# Shaping a minibinder for a bacterial split barrel protein

The starting design is a 65-residue minibinder with three helices. It sits against a bacterial general stress protein containing an FMN-binding split barrel domain, touching it mainly through its second and third helices.

Target sequence: MSPEELKKTILGFAASYAYSNLITIDSQGFPKSRMMENVALEEDLVFYFATFAASDKVAEIKAQPRVNVFLYRPDDHSSISVTGTADIVMDDDVRRAKWKEQWSGFWKQGYTDPGFALIRITPKKIMYLDYAAHQKEVLEL

Starting design: MATKEEVKEMLEEVDWVFEEGFPTDDPAIKRARENLKDAVREVGEGKRDLKTYNRNRFMLYSEAQ

Computed backbone of the complex, before any changes:
Amino acid sequence: MSPEELKKTILGFAASYAYSNLITIDSQGFPKSRMMENVALEEDLVFYFATFAASDKVAEIKAQPRVNVFLYRPDDHSSISVTGTADIVMDDDVRRAKWKEQWSGFWKQGYTDPGFALIRITPKKIMYLDYAAHQKEVLEL
Amino acid sequence: MATKEEVKEMLEEVDWVFEEGFPTDDPAIKRARENLKDAVREVGEGKRDLKTYNRNRFMLYSEAQ
């Protein structure tokens, strides 16, 4: 599979309203995981997740940024594993671009709400497992 | 449409999850808690569909992890 074909496959995989497992490392060095609602993945393969600014995962990412994002598709048992770094985005332009109206159930000030934060995942490596083809594909970034 | 008893149970659930999963004295958390309770009340009034609330409920439980 060419790098360009692999990128298109990753974009197609992430395009559904699937949830992703975000893995962070806590202050004691243990992994913690939780499901995060996907935001549409762009051509740069940078993942975004909405979160509460006061949450433990925000503090964990600020303390050390190495993370993993794992997506599993039950229909065909395919998966992607994203190894990368995370940072917390409070910039209004970025928050506006990623805002979903359903989140107004938490944040009435909309994308400028100080309680609303984005986690930005900058990928270093994406592993794609194609179960049906018995193949593993790796995209280095 | 949610019954009055269902709305009461949903409000209690929101309170419990916020109390267990978040710093309860944080002003932004207090606002988000009250905002989500208002959304629950809107479901009970027929002004918000239950499916939209259920997506927020799932996010709340995930965030409390």

The binder's Phe18, Phe22, Ile29 and Ala32 gather around target Phe52, on a strand. Binder Asn35, Leu36, Asn56, Met59 and Leu60 meet target Phe106, in a helix. Farther along the binder's third helix, Phe58 lies against target Tyr19 and Met35, and Glu63 reaches target Thr51 and Lys57.

All structures here are models, and the effects on binding are computed estimates that no experiment has checked. Substitutions always refer to the binder, and each variant is built on, and compared with, the best design so far.

## Helices two and three against the target

Problem: What happens when Met59Tyr and Glu63Tyr are combined in the third helix?

Solution: The variant ranks worse. In the starting design, Met59 nestles against target Ala50, Phe106 and Trp107, while Glu63 hydrogen-bonds to target Thr51 and forms a salt bridge with target Lys57. Stiff rings may fit these sites poorly, and tyrosine lacks the charge for that bridge. The variant has no reliable placement, however, so its contacts are unknown.

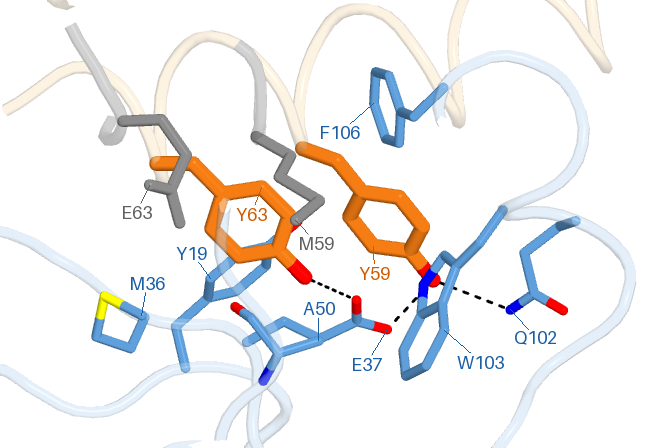
Met59Tyr and Glu63Tyr near target Ala50, Trp103 and Phe106, with old side chains in gray, new ones in orange and target residues in blue. The close-ups each come from a single predicted structure, whose polar contacts are dashed; the text goes by what most predictions agree on, which may be fewer bonds.

Problem: How does Ala32Glu, in the second helix, fare alongside Glu63Pro?

Solution: Predicted binding is weaker, and the position of the binder becomes uncertain. Ala32 originally touches target Phe52, a nonpolar neighbor that offers little to a charged glutamate. Proline at 63 gives up the side-chain bonds to target Thr51 and Lys57 and tends to disrupt helices. Either change could be responsible.

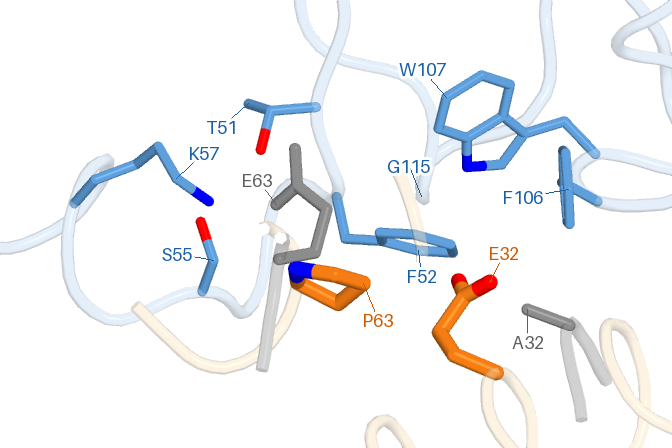
Ala32Glu and Glu63Pro with target Thr51, Phe52, Lys57 and Phe106.

Problem: What comes of pairing Arg55Tyr with Leu60Tyr in the third helix?

Solution: The pair is expected to hurt. Arg55 starts with a salt bridge to target Glu37, though it also lies near the like-charged target Lys100, and Leu60 rests on target Phe106. Lost charge pairing or crowding could matter, but the model settles on no trustworthy arrangement that would show which.

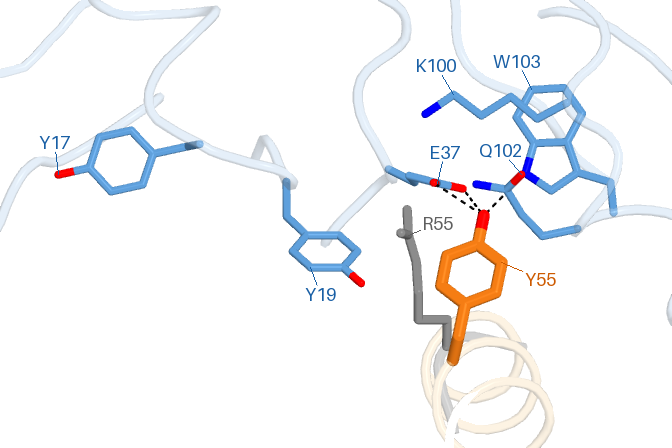
Arg55Tyr with target Glu37, Lys100, Gln102 and Trp103.

Problem: Where do Ile29Pro, in the second helix, and Asn56His, in the third, leave the design?

Solution: It is inferior by the score, again without a dependable binding geometry. Ile29 normally covers target Phe52 and Ala54, and Asn56 hydrogen-bonds to the backbone of target Gln102. Proline may disturb the helix, and histidine may miss that bond. None of these variants is kept, so the starting design remains the best design so far.

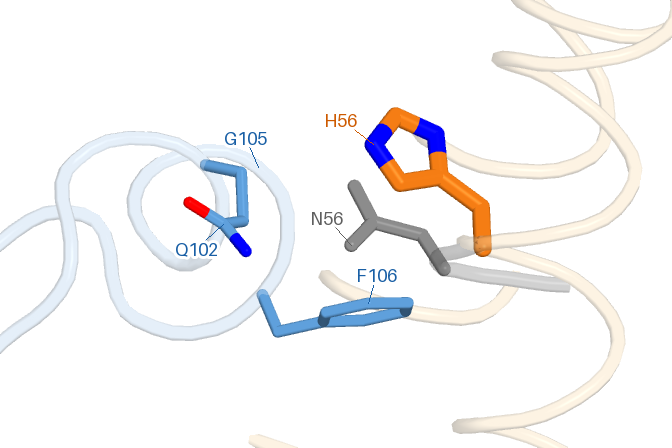
Asn56His with target Gln102, Gly105 and Phe106.

## Around target Phe106 and Phe52

Problem: What is the effect of Leu36Phe together with Ala39Leu in the second helix?

Solution: Predicted binding is much stronger, and both substitutions are carried forward. Like the leucine before it, Phe36 contacts target Phe106 and makes a backbone-to-backbone hydrogen bond with target Gly105. Leu39 just grazes that glycine, whereas Ala39 has no lasting contact. Elsewhere, binder Arg31 gains a salt bridge to target Asp113, and binder Leu60 reaches target Phe52 as binder Phe18 leaves it.

The larger nonpolar side chains may fit the target helix more snugly or steady the binder itself. The modest contact changes do not fully explain the gain, and neither substitution can be credited alone.

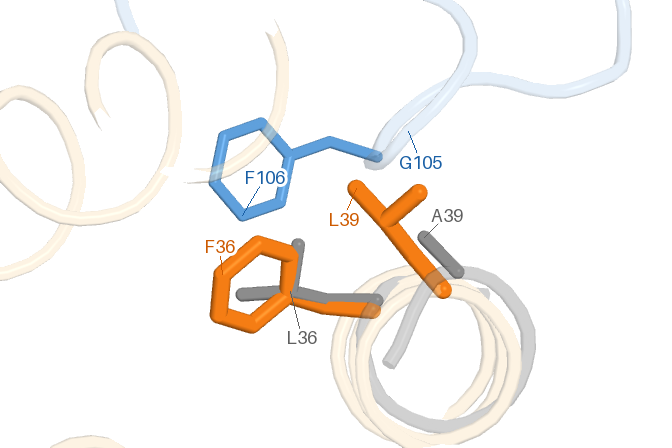
Leu36Phe and Ala39Leu with target Gly105 and Phe106.

Problem: What does Ala32Met do on its own in the second helix?

Solution: The predicted effect is negative. Ala32 now lies against target Phe52 and Phe106, and methionine keeps both while extending to target Trp107. Binder Asp38 also gains a salt bridge to target Lys108. However, binder Phe36 loses its backbone bond to target Gly105, and binder Ile29 slips off target Phe52. The longer side chain probably nudges the helix out of place, so Ala32 stays.

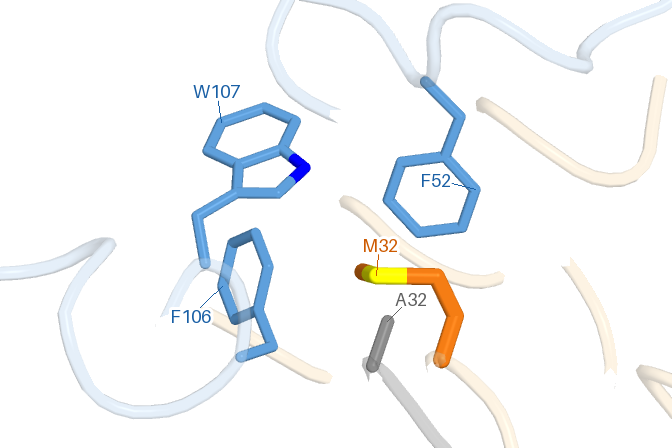
Ala32Met with target Phe52, Phe106 and Trp107.

Problem: How does the design respond to Phe22Glu, in the loop after the first helix?

Solution: It ranks far worse. Phe22 lays its ring against target Phe52, and glutamate replaces that nonpolar surface with a charge that is costly to bury. This is a plausible cause, although the variant cannot be placed on the target with confidence. Phe22 is retained.

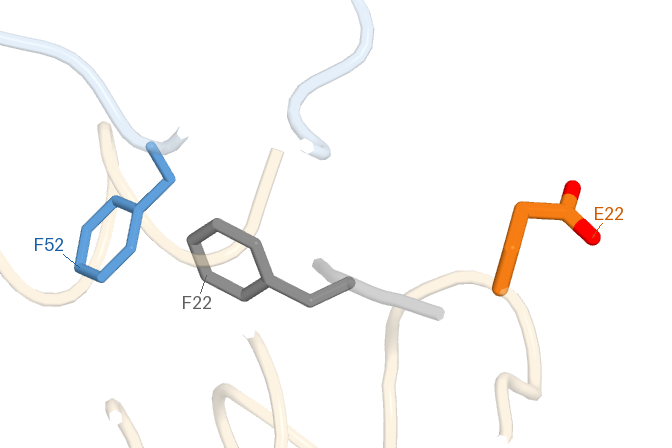
Phe22Glu beside target Phe52, with the variant overlaid on the earlier design's pose.

## The third helix and its neighbors

Problem: What follows from adding a hydroxyl group through Phe58Tyr?

Solution: Predicted binding is essentially unchanged. Either ring rests on target Tyr19 and Met35, so the hydroxyl appears to be accommodated without adding anything useful. Binder Leu60 loses touch with target Phe52 at no evident net cost. The design keeps Phe58.

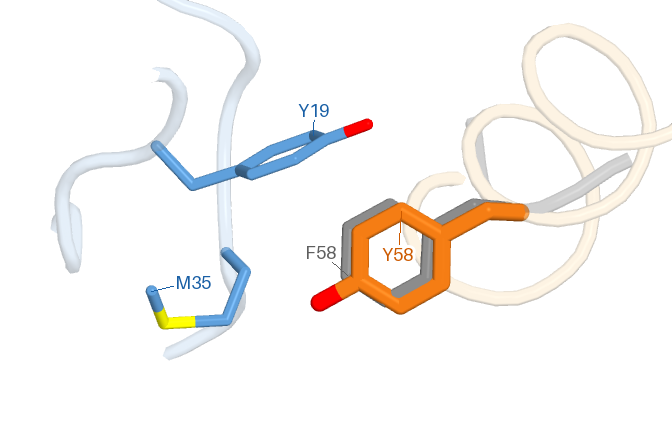
Phe58Tyr with target Tyr19 and Met35.

Problem: How does Leu60Met compare with the best design so far?

Solution: It is superior by the score, and Met60 is carried forward. Leu60 touches target Phe52 and Phe106, whereas Met60 touches only Phe106, so the contacts alone do not explain the improvement. A flexible, unbranched side chain may settle more comfortably beside that ring.

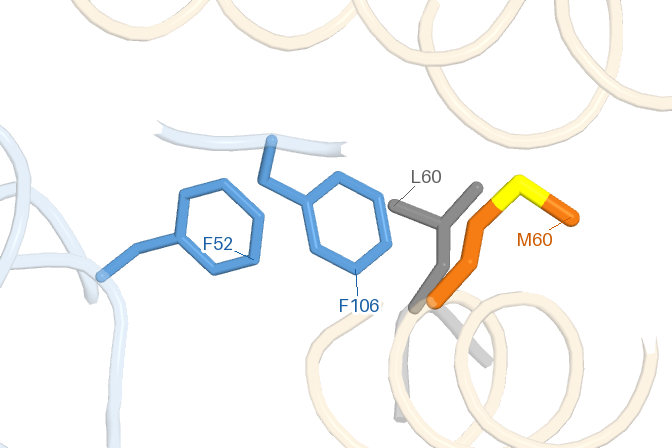
Leu60Met with target Phe52 and Phe106.

## Along the target's helix and adjoining strands

Problem: What results from Asn35Tyr and Phe36Val, side by side in the second helix?

Solution: Predicted binding is much weaker, and the pair is dropped. Asn35 hydrogen-bonds to the backbone of target Phe106 and touches target Lys108, but Tyr35 only leans on Phe106. Val36 loses both the ring contact with target Phe106 and the backbone bond to target Gly105. Binder Arg55 and Asn56 also lose their hydrogen bonds to target Gln102, suggesting that the whole grip on this helix loosens.

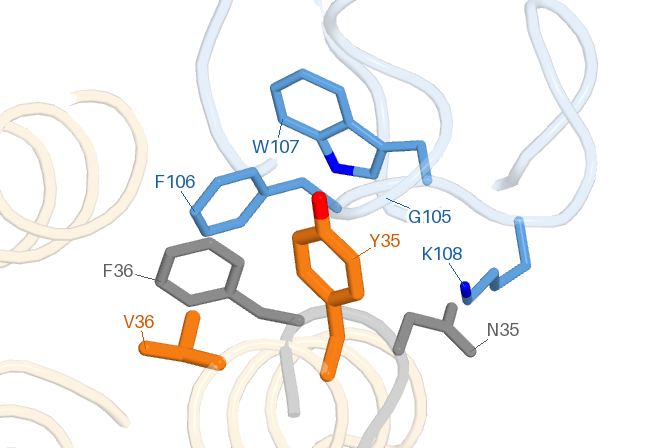
Asn35Tyr and Phe36Val with target Gly105, Phe106, Trp107 and Lys108.

Problem: What do the serine substitutions Asn35Ser and Glu63Ser bring?

Solution: Together they are expected to hurt, so neither is adopted. Ser35 still touches target Phe106 and Lys108 but lacks the asparagine's hydrogen bond, and binder Phe36 loses its bond to target Gly105. Ser63 preserves hydrogen bonds to target Thr51 and the backbone of target Phe52, while a backbone hydrogen bond to target Lys57 replaces the salt bridge. Serine's shorter reach or lack of charge may be the cause.

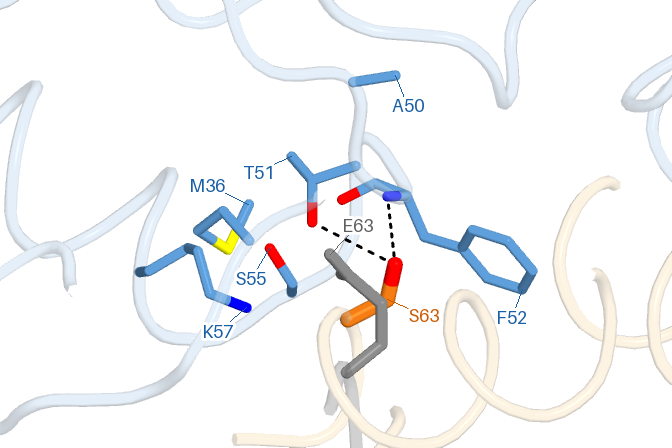
Glu63Ser with target Thr51, Phe52 and Lys57.

Problem: What happens when Asn56Gln lengthens a third-helix side chain by one carbon?

Solution: The predicted effect is strongly negative. Gln56 still touches target Phe106 but misses the hydrogen bond that Asn56 makes to the backbone of target Gln102. Binder Phe18, Ala32 and Asn35 also lose their packing against target Phe106. Both residues carry an amide, so its exact placement appears to be what matters. Asn56 stays.

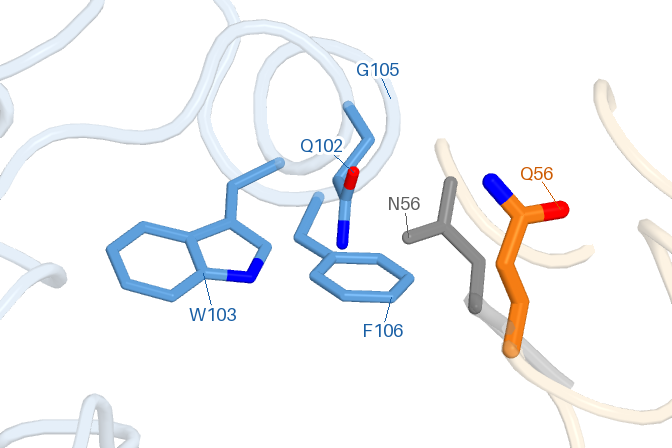
Asn56Gln with target Gln102, Trp103, Gly105 and Phe106.

Problem: How do Asn35Thr and Arg55Gln perform together?

Solution: The variant ranks far worse and is set aside. Thr35 touches target Gly105 in place of Phe106 and Lys108, forfeiting the hydrogen bond to the target backbone. Gln55 has no persistent contact, whereas Arg55 bonds to target Gln102. Binder Phe36 again loses its bond to target Gly105. Every replacement tried for Asn35 loses its hydrogen bond, which suggests a specific role, though each comes with a second substitution.

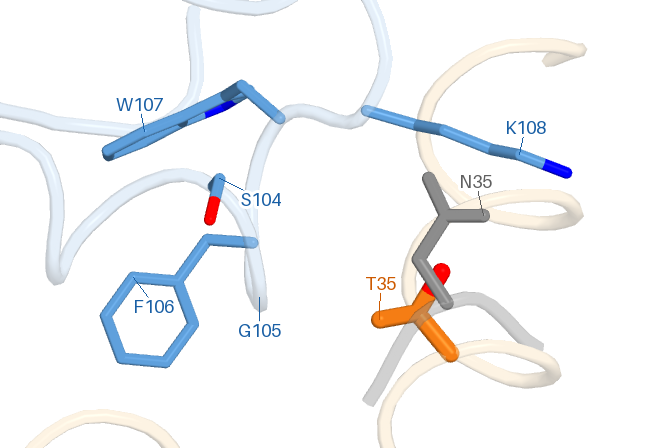
Asn35Thr with target Gly105, Phe106 and Lys108.

## The binder's loop and the target's aromatic patch

Problem: What is the outcome of Pro23Lys, in the loop, with Met59Phe, in the third helix?

Solution: This combination is inferior by the score and is not kept. Pro23 only brushes target Ala54, and Lys23 makes no sustained contact. Phe59 retains the methionine's contacts with target Ala50, Phe106 and Trp107 and adds target Phe52, so the contacts offer no clear explanation. The ring may be too rigid for the site, or the loop may miss the proline's stiffness.

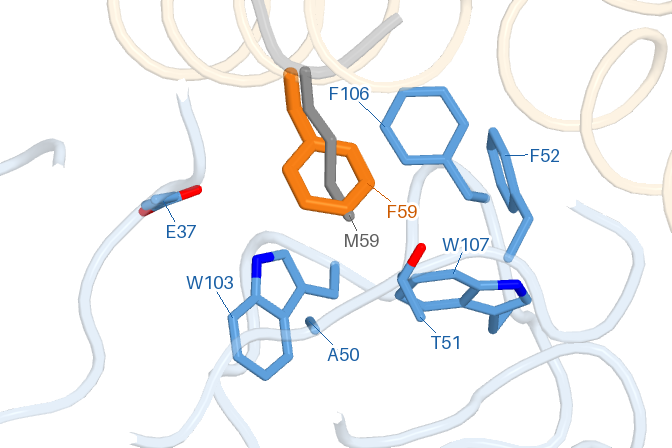
Met59Phe with target Ala50, Phe52, Phe106 and Trp107.

Problem: What does Asp26Glu do in the same loop?

Solution: It ranks about the same, and Asp26 remains. Both acidic side chains rest against target Ala54, so length seems to matter little here. Elsewhere, binder Met59 reaches target Trp103, and binder Arg55 pairs with target Glu37 while approaching the like-charged target Lys100, with no net predicted benefit.

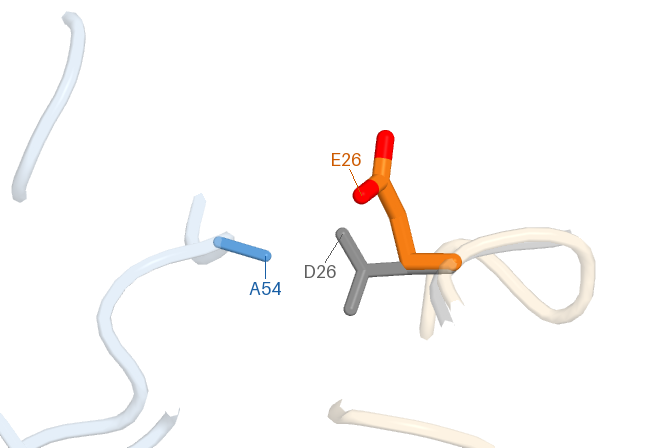
Asp26Glu beside target Ala54.

Problem: What is the effect of Arg31Lys in the second helix?

Solution: The predicted effect is neutral, and Arg31 is retained. In the best design so far, the arginine only skims target Gln109, Asp113 and Pro114, and lysine skims just Gln109. This peripheral site seems to accept either positively charged side chain.

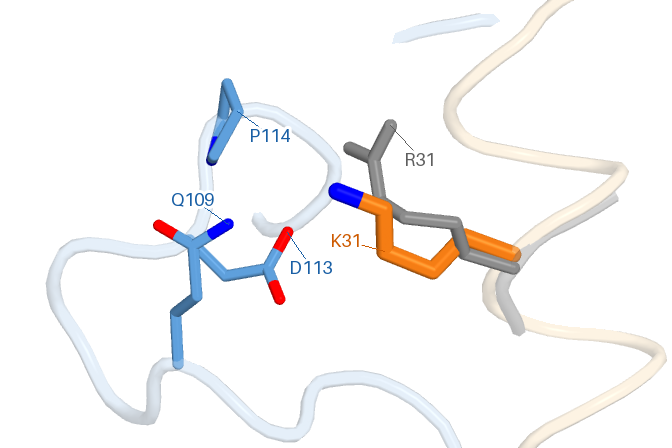
Arg31Lys with target Gln109, Asp113 and Pro114.

Problem: How does Phe18Leu, in the first helix, affect the design?

Solution: Predicted binding is far weaker. Phe18 now meets target Phe106, but leucine makes no stable contact with the target, and binder Phe22 comes away from target Phe52. A new contact between binder Met59 and target Trp103 does not compensate. The larger ring probably both reaches the target and supports its neighbor, so Phe18 stays.

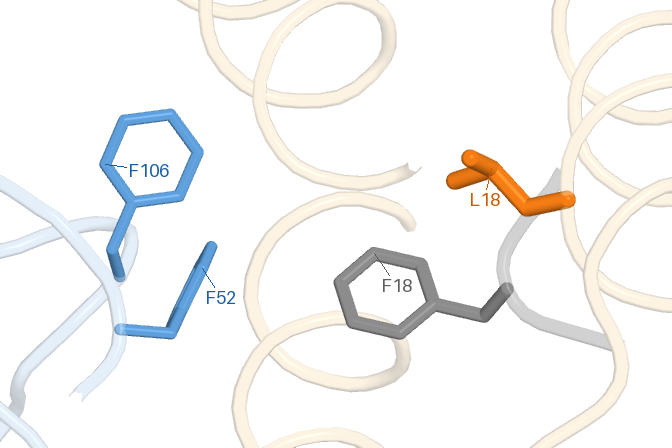
Phe18Leu with target Phe52 and Phe106.

## What this target wants from a binder

The best design overall carries Leu36Phe, Ala39Leu and Leu60Met. It ranks far better than the starting design, and its interface is predicted with confidence.

Final design: MATKEEVKEMLEEVDWVFEEGFPTDDPAIKRARENFKDLVREVGEGKRDLKTYNRNRFMMYSEAQ

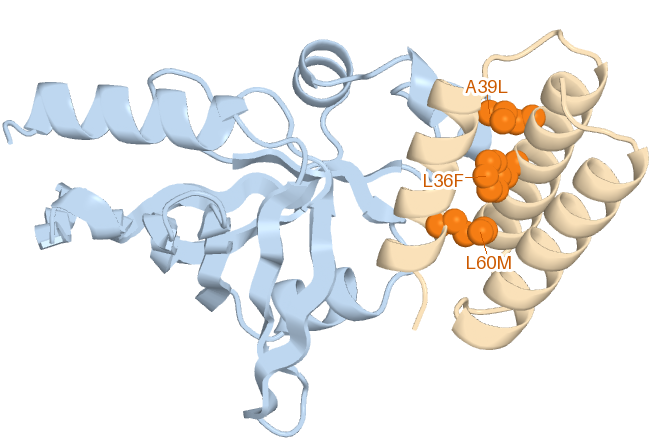
The whole final complex, with the target in pale blue, the binder in pale orange and side chains that differ from the start as orange spheres.

The predictions favor a close nonpolar fit around target Phe52 and Phe106. On the binder, that means aromatic rings at 18 and 22, a small alanine at 32, methionine at 60, and Phe36 together with Leu39. Ile29 and Met59 complete this surface, although they are only replaced in paired substitutions. Either phenylalanine or tyrosine at 58 suits target Tyr19 and Met35.

They also favor precisely placed polar groups, most clearly binder Asn56 bonding to the backbone of target Gln102. Paired substitutions give less direct support to binder Asn35 at the backbone of target Phe106, Arg55 at target Gln102, and Glu63 at target Thr51 and Lys57. Binder positions 26 and 31 tolerate the like-for-like swaps tried.

By these predictions, the changes to avoid are a negative charge at 22, a smaller side chain at 18, extra bulk at 32 and a longer amide at 56. Helical prolines and tyrosines at 55, 59, 60 or 63 also fare poorly in the combinations tried. A side chain that touches more of the target can still rank worse, so the predictions favor preserving the existing fit and the hydrogen bonds to the target's backbone.